# Editing an antibody Fv against a cyanobacterial DUF2288 protein

The surface covered by this antibody Fv comprised a loop bearing histidine, proline and glutamine, the acidic end of a helix, and a hydrophobic stretch near the C-terminus. It belonged to a DUF2288 domain-containing protein from Cyanobacteriota.

Target sequence: MSDFKAQLKEQLAEVDWKDLIPHAQRDALIIVHPQLDLIEVGCAIALDDTFLVQNWISEQLIKKPSSEELSNWNEEPEIKFKTLIVQPFVIASVIPSI

Starting Fv: VH: QVQLQESGPGLVKPSETLSLTCTVSGFPVSDRAWHWVRQAPGKGLEWLGVIQPSGTTNYNTPFTSRLTISVDTSKNQFSLKLSSVTAADTAVYYCARQEQLALDHWGQGTLVTVSS VL: EIVLTQSPDFQSVTPKEKVTITCRASQSVDEYLHWYQQKPDQSPKLLIKHATTLESGIPSRFSGSGSGTDFTLTINSLEAEDAATYYCQQTYWYPDTFGQGTKLEIK

Backbone model:
Amino acid sequence: MSDFKAQLKEQLAEVDWKDLIPHAQRDALIIVHPQLDLIEVGCAIALDDTFLVQNWISEQLIKKPSSEELSNWNEEPEIKFKTLIVQPFVIASVIPSI
Amino acid sequence: QVQLQESGPGLVKPSETLSLTCTVSGFPVSDRAWHWVRQAPGKGLEWLGVIQPSGTTNYNTPFTSRLTISVDTSKNQFSLKLSSVTAADTAVYYCARQEQLALDHWGQGTLVTVSS
Amino acid sequence: EIVLTQSPDFQSVTPKEKVTITCRASQSVDEYLHWYQQKPDQSPKLLIKHATTLESGIPSRFSGSGSGTDFTLTINSLEAEDAATYYCQQTYWYPDTFGQGTKLEIK
């Protein structure tokens, strides 16, 4: 458990929206609310913890990007995301601007 | 029907610890995040912190060294401890439930006065 | 920390008129902006969540709009019972923050 979490932490990356567009196009991008720990979400998805994932979905803490979000992010070239690959998904959270 | 009720001493001496309990009825305390919010007399709302179902807490910056929020699942309660209080901590204290990130149920509030 | 600035601080309004209260965030909070009503000596009451979604049991004269940094609460035909202080709250970035409040009085 803690070994797997450490492995995910090493894979954590900061990317631009342009790097996430292909994953959104293949319907594999999951947006995680910035107040959630992206590593904890990655672990729960990878370990198939259906209770946690279902609870986050019902609380609207994880979701697929909306059409409005996609449009807005296409117009914000400076927006940054932290991201993890949890095959077949990519999960991402917006990083606050300065 | 979800109901929240704050309880604890209404008067606390300076430098001591303010301790409050929120009793939750009609909903399992383990299933949502729970918040403490306070309001000094005649002032606005001030967020203190939250405890998640996982037990993870996040506190407002001025309180990180003094505030502890905890849950007792056996009593269906969550609590607040605020150490080293001063007169500036005099306020009405509210507990609240998080639902889809908003605070949809609030306790009635309890006034805590910090005075010698 | 995200600062939410409400305008106006205070407004005295004639019944049946339209009231608009604004909330501006110091940086984007996306849709994660909520509105509360607080009457004297009462707990806050959730009115609007996620900028635009009316909470169950809240009269339809209340509505919310906006996203990002600029948000508006509208009361389309003010009733006497709407005299209260109104707060916006953001829940996108820790720490959660509230606006300073807007007090509405009825003339």

All structures and outcomes were computed, not measured, with each effect resting on how a structure prediction model rated the interface. The prefixes H: and L: mark the binder's heavy and light chains, and target residues have no prefix. Numbering is sequential along each chain. Each variant was compared with the reference, the best design up to that point.

## 1. H:Q100L

In CDR-H3, H:Gln100 lay against Glu59 and Gln60 and hydrogen-bonded to the backbone of Ser58. The leucine variant was predicted to bind far worse and was dropped. Leucine kept the packing and a main-chain bond to Glu59, but its side chain cannot form hydrogen bonds, so losing the link to Ser58 was the likely cost.

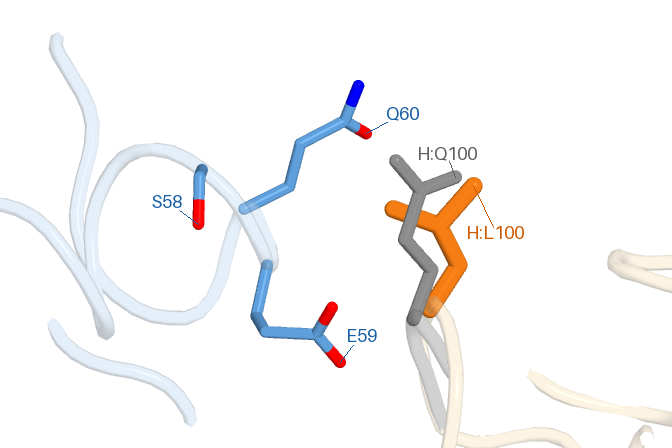
H:Q100L beside Ser58, Glu59 and Gln60, with the old side chain gray, the new one orange and target residues blue. Each close-up shows one of several predicted models, with close polar atoms joined by dashes; only those that persist from model to model count as bonds in the text.

## 2. L:W93K

L:Trp93 in CDR-L3 covered a hydrophobic patch formed by Pro34, Val94, Ile95 and Pro96. Lysine ranked about level, and the reference stood. It held only Pro96, while L:Tyr92 shifted from His33 to Pro96 and L:Gln27 bonded to the Ser97 backbone. These adjustments may have offset the lost packing.

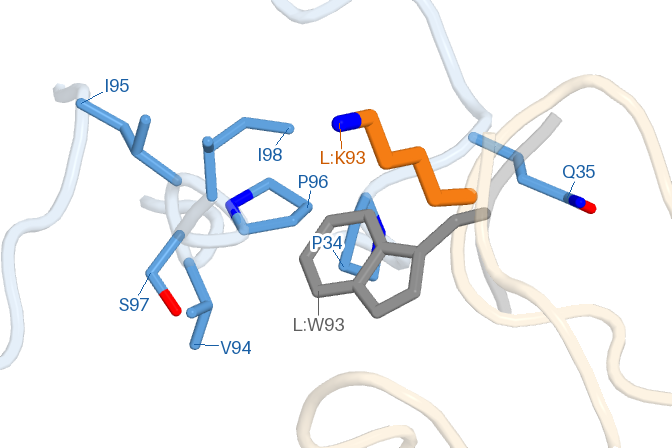
L:W93K with Pro34, Gln35 and the stretch from Val94 to Ile98.

## 3. L:W93M

Methionine replaced the same tryptophan over the hydrophobic patch. The prediction hardly moved, so tryptophan stayed. The contacts changed just as with lysine, suggesting that the large indole ring offered no net advantage over a flexible chain.

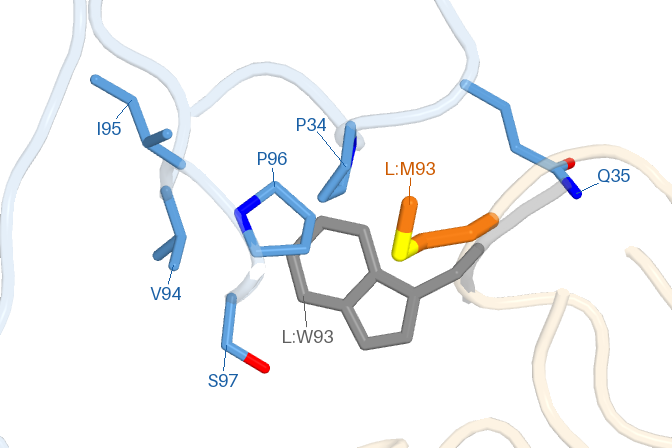
L:W93M with Pro34, Gln35 and the stretch from Val94 to Ser97.

## 4. L:T91L

The backbone of L:Thr91 in CDR-L3 hydrogen-bonded to His33 and Gln35. Leucine was computed to be unfavorable and was set aside. The Gln35 bond disappeared, and L:Glu31 came near the similarly charged Glu68. The larger side chain may have disturbed how the loop sat on the target.

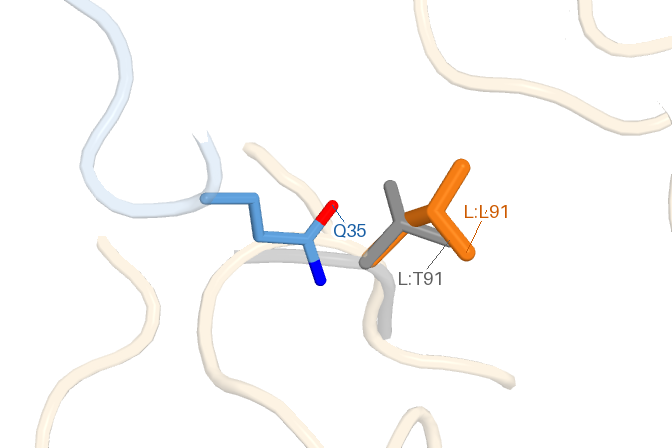
L:T91L beside Gln35.

## 5. H:R32K

H:Arg32 in CDR-H1 rested against Glu59 and formed a salt bridge with it. Lysine came out about even, and arginine was retained. Both interactions survived, so either long, positive side chain appeared to suit this carboxylate.

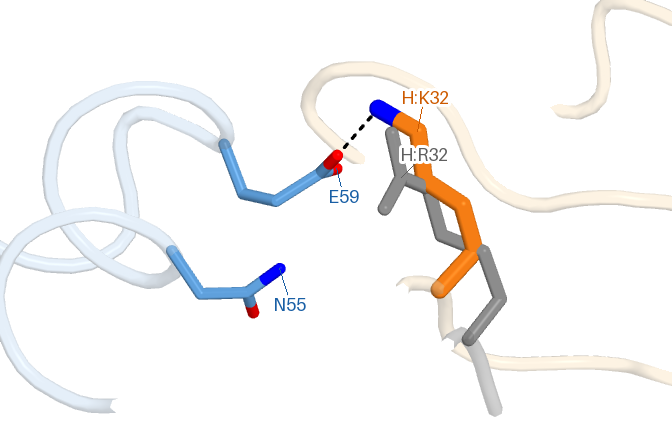
H:R32K with Asn55 and Glu59.

## 6. L:Q27L

L:Gln27 in CDR-L1 only grazed Pro96 and Ser97. The leucine variant was predicted to bind about as well and was not adopted. Leucine found no lasting contact, and L:Glu31 drew near the acidic Glu69. The glutamine had probably contributed little in this reference.

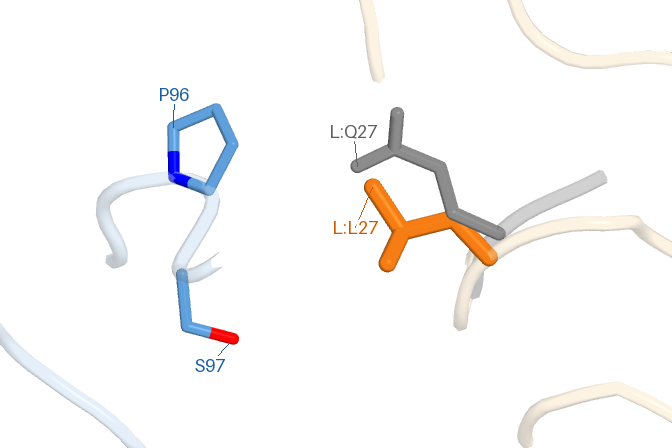
L:Q27L near Pro96 and Ser97.

## 7. L:Y92V

L:Tyr92 in CDR-L3 leaned on His33 and Pro34. The valine variant ranked lower and was discarded. Valine merely brushed these residues and Gln35, presumably because a short, branched side chain could not cover the loop as a broad ring did.

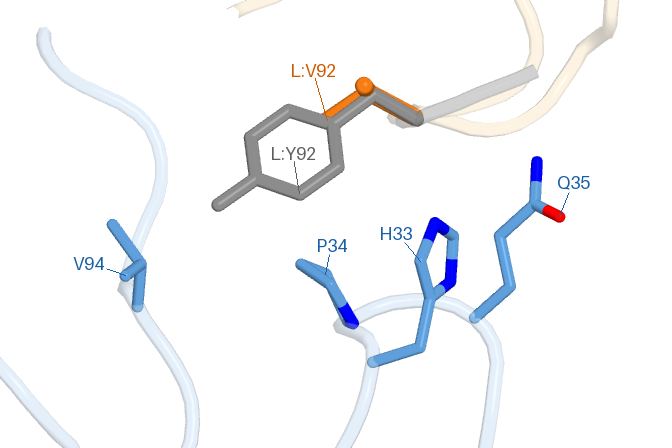
L:Y92V with His33, Pro34, Gln35 and Val94.

## 8. H:R32S

Serine replaced H:Arg32, the salt-bridge partner of Glu59. The edit was predicted to destabilize the complex and was rejected. Serine lost touch with the target, and new light-chain interactions with Lys63 and Gln60 did not compensate. Together with the lysine variant, this pointed to a need for a positive charge that could reach Glu59.

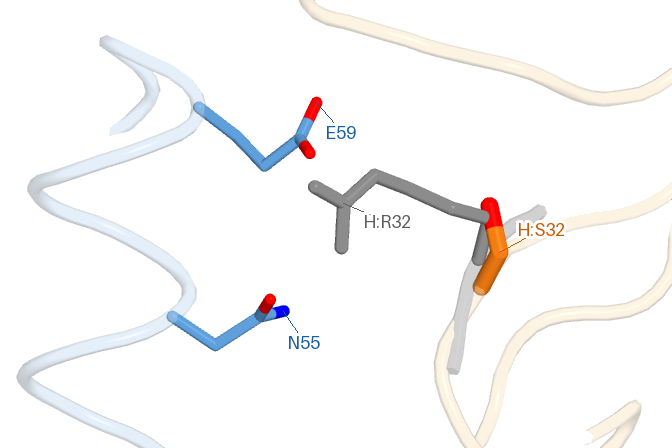
H:R32S with Asn55 and Glu59.

## 9. L:W93F

Phenylalanine replaced L:Trp93 on Pro34, Val94, Ile95 and Pro96. This variant came out ahead in the prediction and became the reference. The smaller ring still covered the whole patch, while L:Gln27 gained the Ser97 backbone bond and L:Tyr92 lost its His33 contact. Lysine and methionine had allowed that bond too, but only phenylalanine combined it with full coverage, which may explain its advantage.

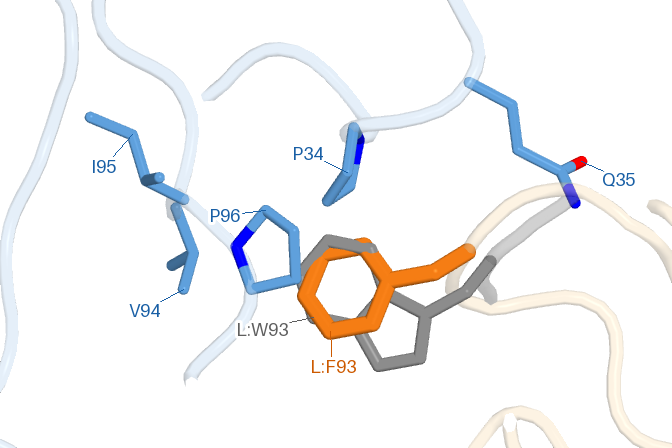
L:W93F with Pro34, Gln35, Val94, Ile95 and Pro96.

## 10. L:D30Y

L:Asp30 in CDR-L1 sat close to Glu69, another negative charge. Tyrosine was computed to be roughly neutral and was not kept. It removed that pairing, lay against Trp73 and hydrogen-bonded to it. Other light-chain contacts formed with His33, Gln60 and Glu68, but H:Gln100 left Gln60 and L:Gln27 lost its Ser97 bond, so gains and losses may have cancelled.

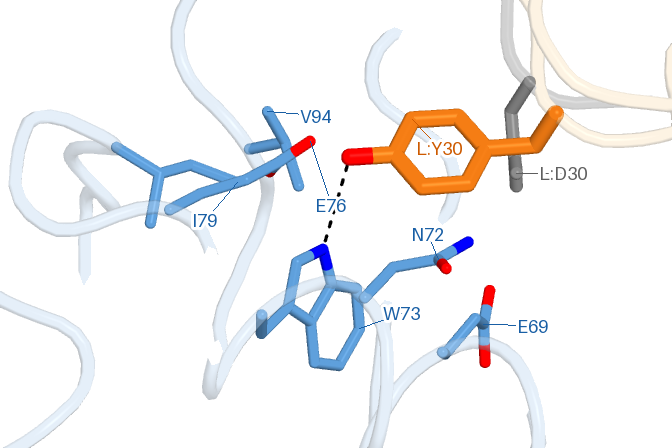
L:D30Y with nearby target residues including Glu69, Asn72 and Trp73.

## 11. H:L101H

H:Leu101 in CDR-H3 nestled against His33 and Leu61. Histidine came out behind in the prediction, and leucine remained. The new ring kept both partners, reached Gln60 and bonded to the backbones of Glu59 and Gln60, so the contacts alone did not explain the result. Burying a polar ring may have cost more than its hydrogen bonds repaid.

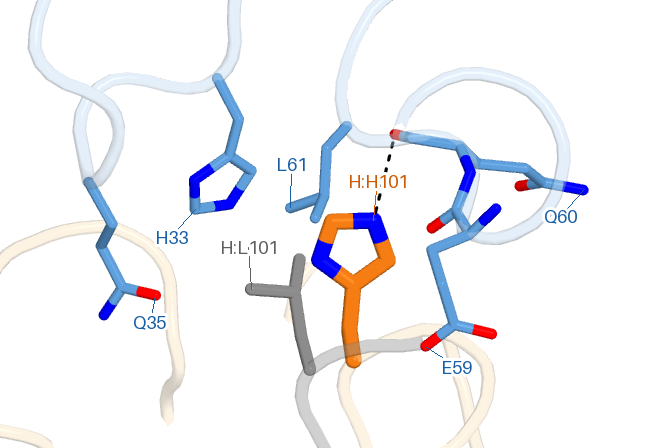
H:L101H with His33, Gln35, Glu59, Gln60 and Leu61.

## 12. H:A33F

H:Ala33 in CDR-H1 made no consistent contact with the target. Phenylalanine was predicted to stabilize the complex and joined L:Phe93 in the reference. Its ring reached Leu36 and Leu61, probably burying hydrophobic surface that a methyl group was too short to cover.

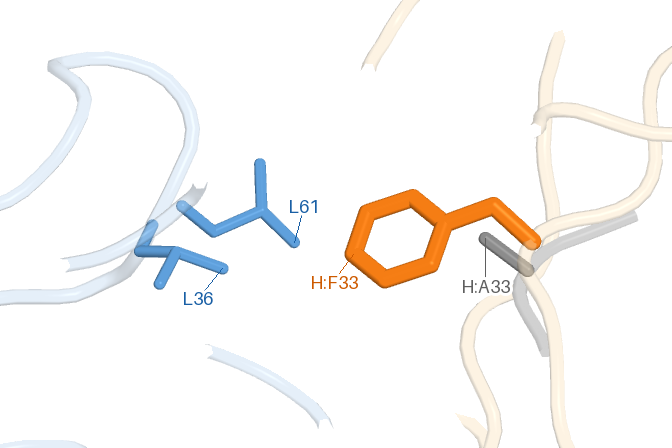
H:A33F with Leu36 and Leu61.

## 13. H:F33M

Methionine replaced the new H:Phe33 against Leu36 and Leu61. The variant ranked about the same, so phenylalanine stayed. Methionine only skimmed the leucines, and a hydrogen bond between H:Ser54 and Glu40 was lost. The contacts did not account for the tie, although nonpolar bulk may have mattered more than close packing.

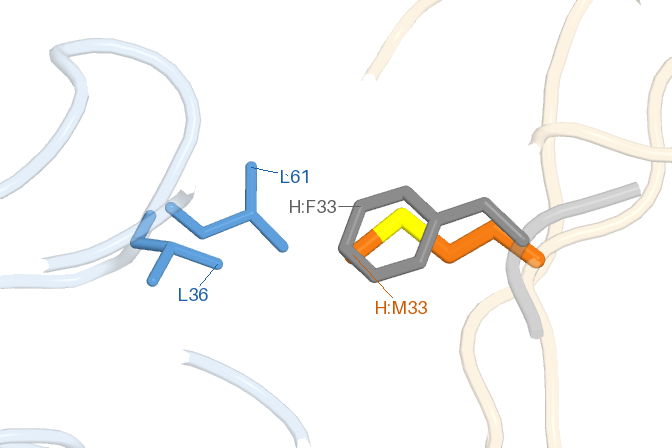
H:F33M with Leu36 and Leu61.

## 14. L:Y94F

L:Tyr94 in CDR-L3 lay along Gln35. Removing its hydroxyl left predicted binding essentially unchanged, and the reference held. Phenylalanine made the same contact, implying that the ring was the useful part.

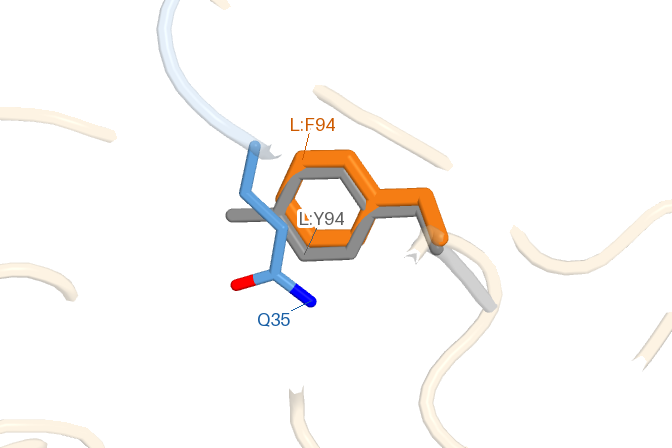
L:Y94F beside Gln35.

## 15. H:Q98A

H:Gln98 in CDR-H3 made only glancing contact with Glu59 and Leu61. The alanine variant ranked higher and became the reference. Alanine kept a faint contact with Glu59, while H:Gln52 in CDR-H2 gained a hydrogen bond to the Gln35 backbone. Trimming a poorly engaged polar side chain may have let the neighboring loops settle against the target.

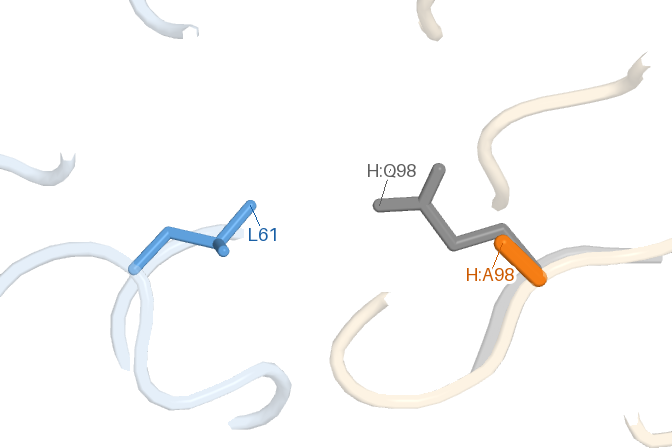
H:Q98A near Leu61.

## 16. L:D96T

L:Asp96 in CDR-L3 hydrogen-bonded to Gln35. Threonine came out level in the prediction and was not carried forward. It scarcely reached Gln35, and the L:Thr91 backbone also lost its bond there. The contacts left this tolerance unexplained, but it suggested that the penalty for L:T91L involved more than its lost Gln35 bond.

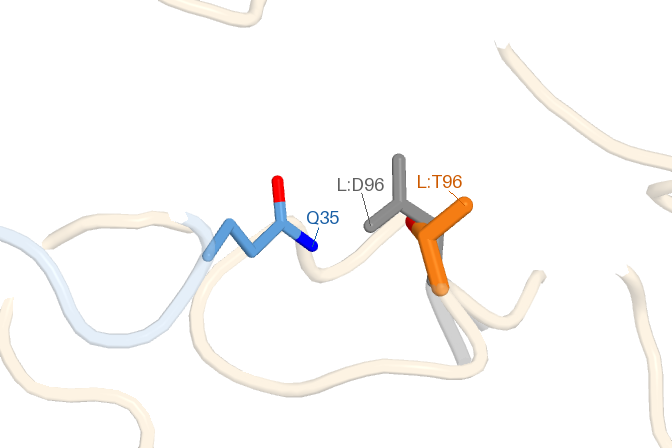
L:D96T beside Gln35.

## 17. L:D30Y

L:Asp30, still near Glu69, was again changed to tyrosine, now with H:Phe33 and H:Ala98 present. The variant ranked alongside the reference, and aspartate stayed. Tyrosine once more hydrogen-bonded to Trp73, but trading a like-charge pairing for this bond apparently brought little net benefit.

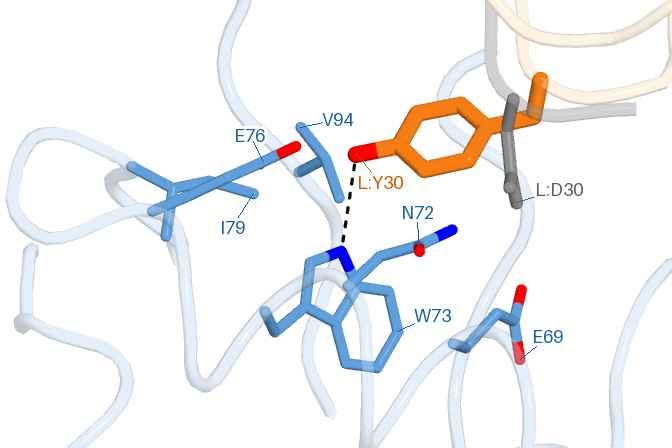
L:D30Y with surrounding target residues including Glu69, Asn72 and Trp73.

## The resulting design

The best design was variant 15, which carried L:W93F, H:A33F and H:Q98A. It was predicted to bind far better than the starting Fv, and its interface was modelled with confidence.

Final Fv: VH: QVQLQESGPGLVKPSETLSLTCTVSGFPVSDRFWHWVRQAPGKGLEWLGVIQPSGTTNYNTPFTSRLTISVDTSKNQFSLKLSSVTAADTAVYYCARAEQLALDHWGQGTLVTVSS VL: EIVLTQSPDFQSVTPKEKVTITCRASQSVDEYLHWYQQKPDQSPKLLIKHATTLESGIPSRFSGSGSGTDFTLTINSLEAEDAATYYCQQTYFYPDTFGQGTKLEIK

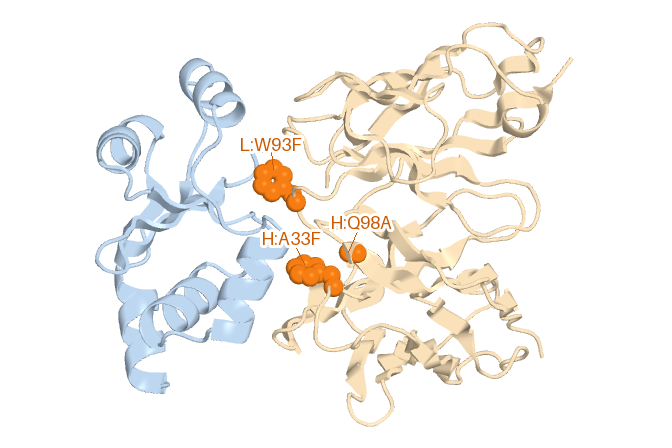
The whole final complex, with the target pale blue, the binder pale orange and side chains that differ from the start as orange spheres.

## What the predictions favored

Around Glu59, the predictions favored arginine or lysine at H:32 and glutamine over leucine at H:100, although the glutamine's bond to Ser58 was not evident in the final model. Around Leu61, they favored leucine at H:101, a large nonpolar residue such as phenylalanine or methionine at H:33, and the small alanine at H:98.

On the light chain, they favored threonine at L:91 and tyrosine at L:92 against the His33 loop, with phenylalanine at L:93 spanning Pro34 and Val94 to Pro96. Positions L:27, L:30, L:94 and L:96 tolerated the edits tried without predicted gain.

The changes to avoid, by these predictions, were removing the amide at H:100 or the positive charge at H:32, placing a polar ring at H:101, enlarging L:91 to leucine and shrinking L:92 to valine. Added hydrogen bonds alone did not ensure better predicted binding.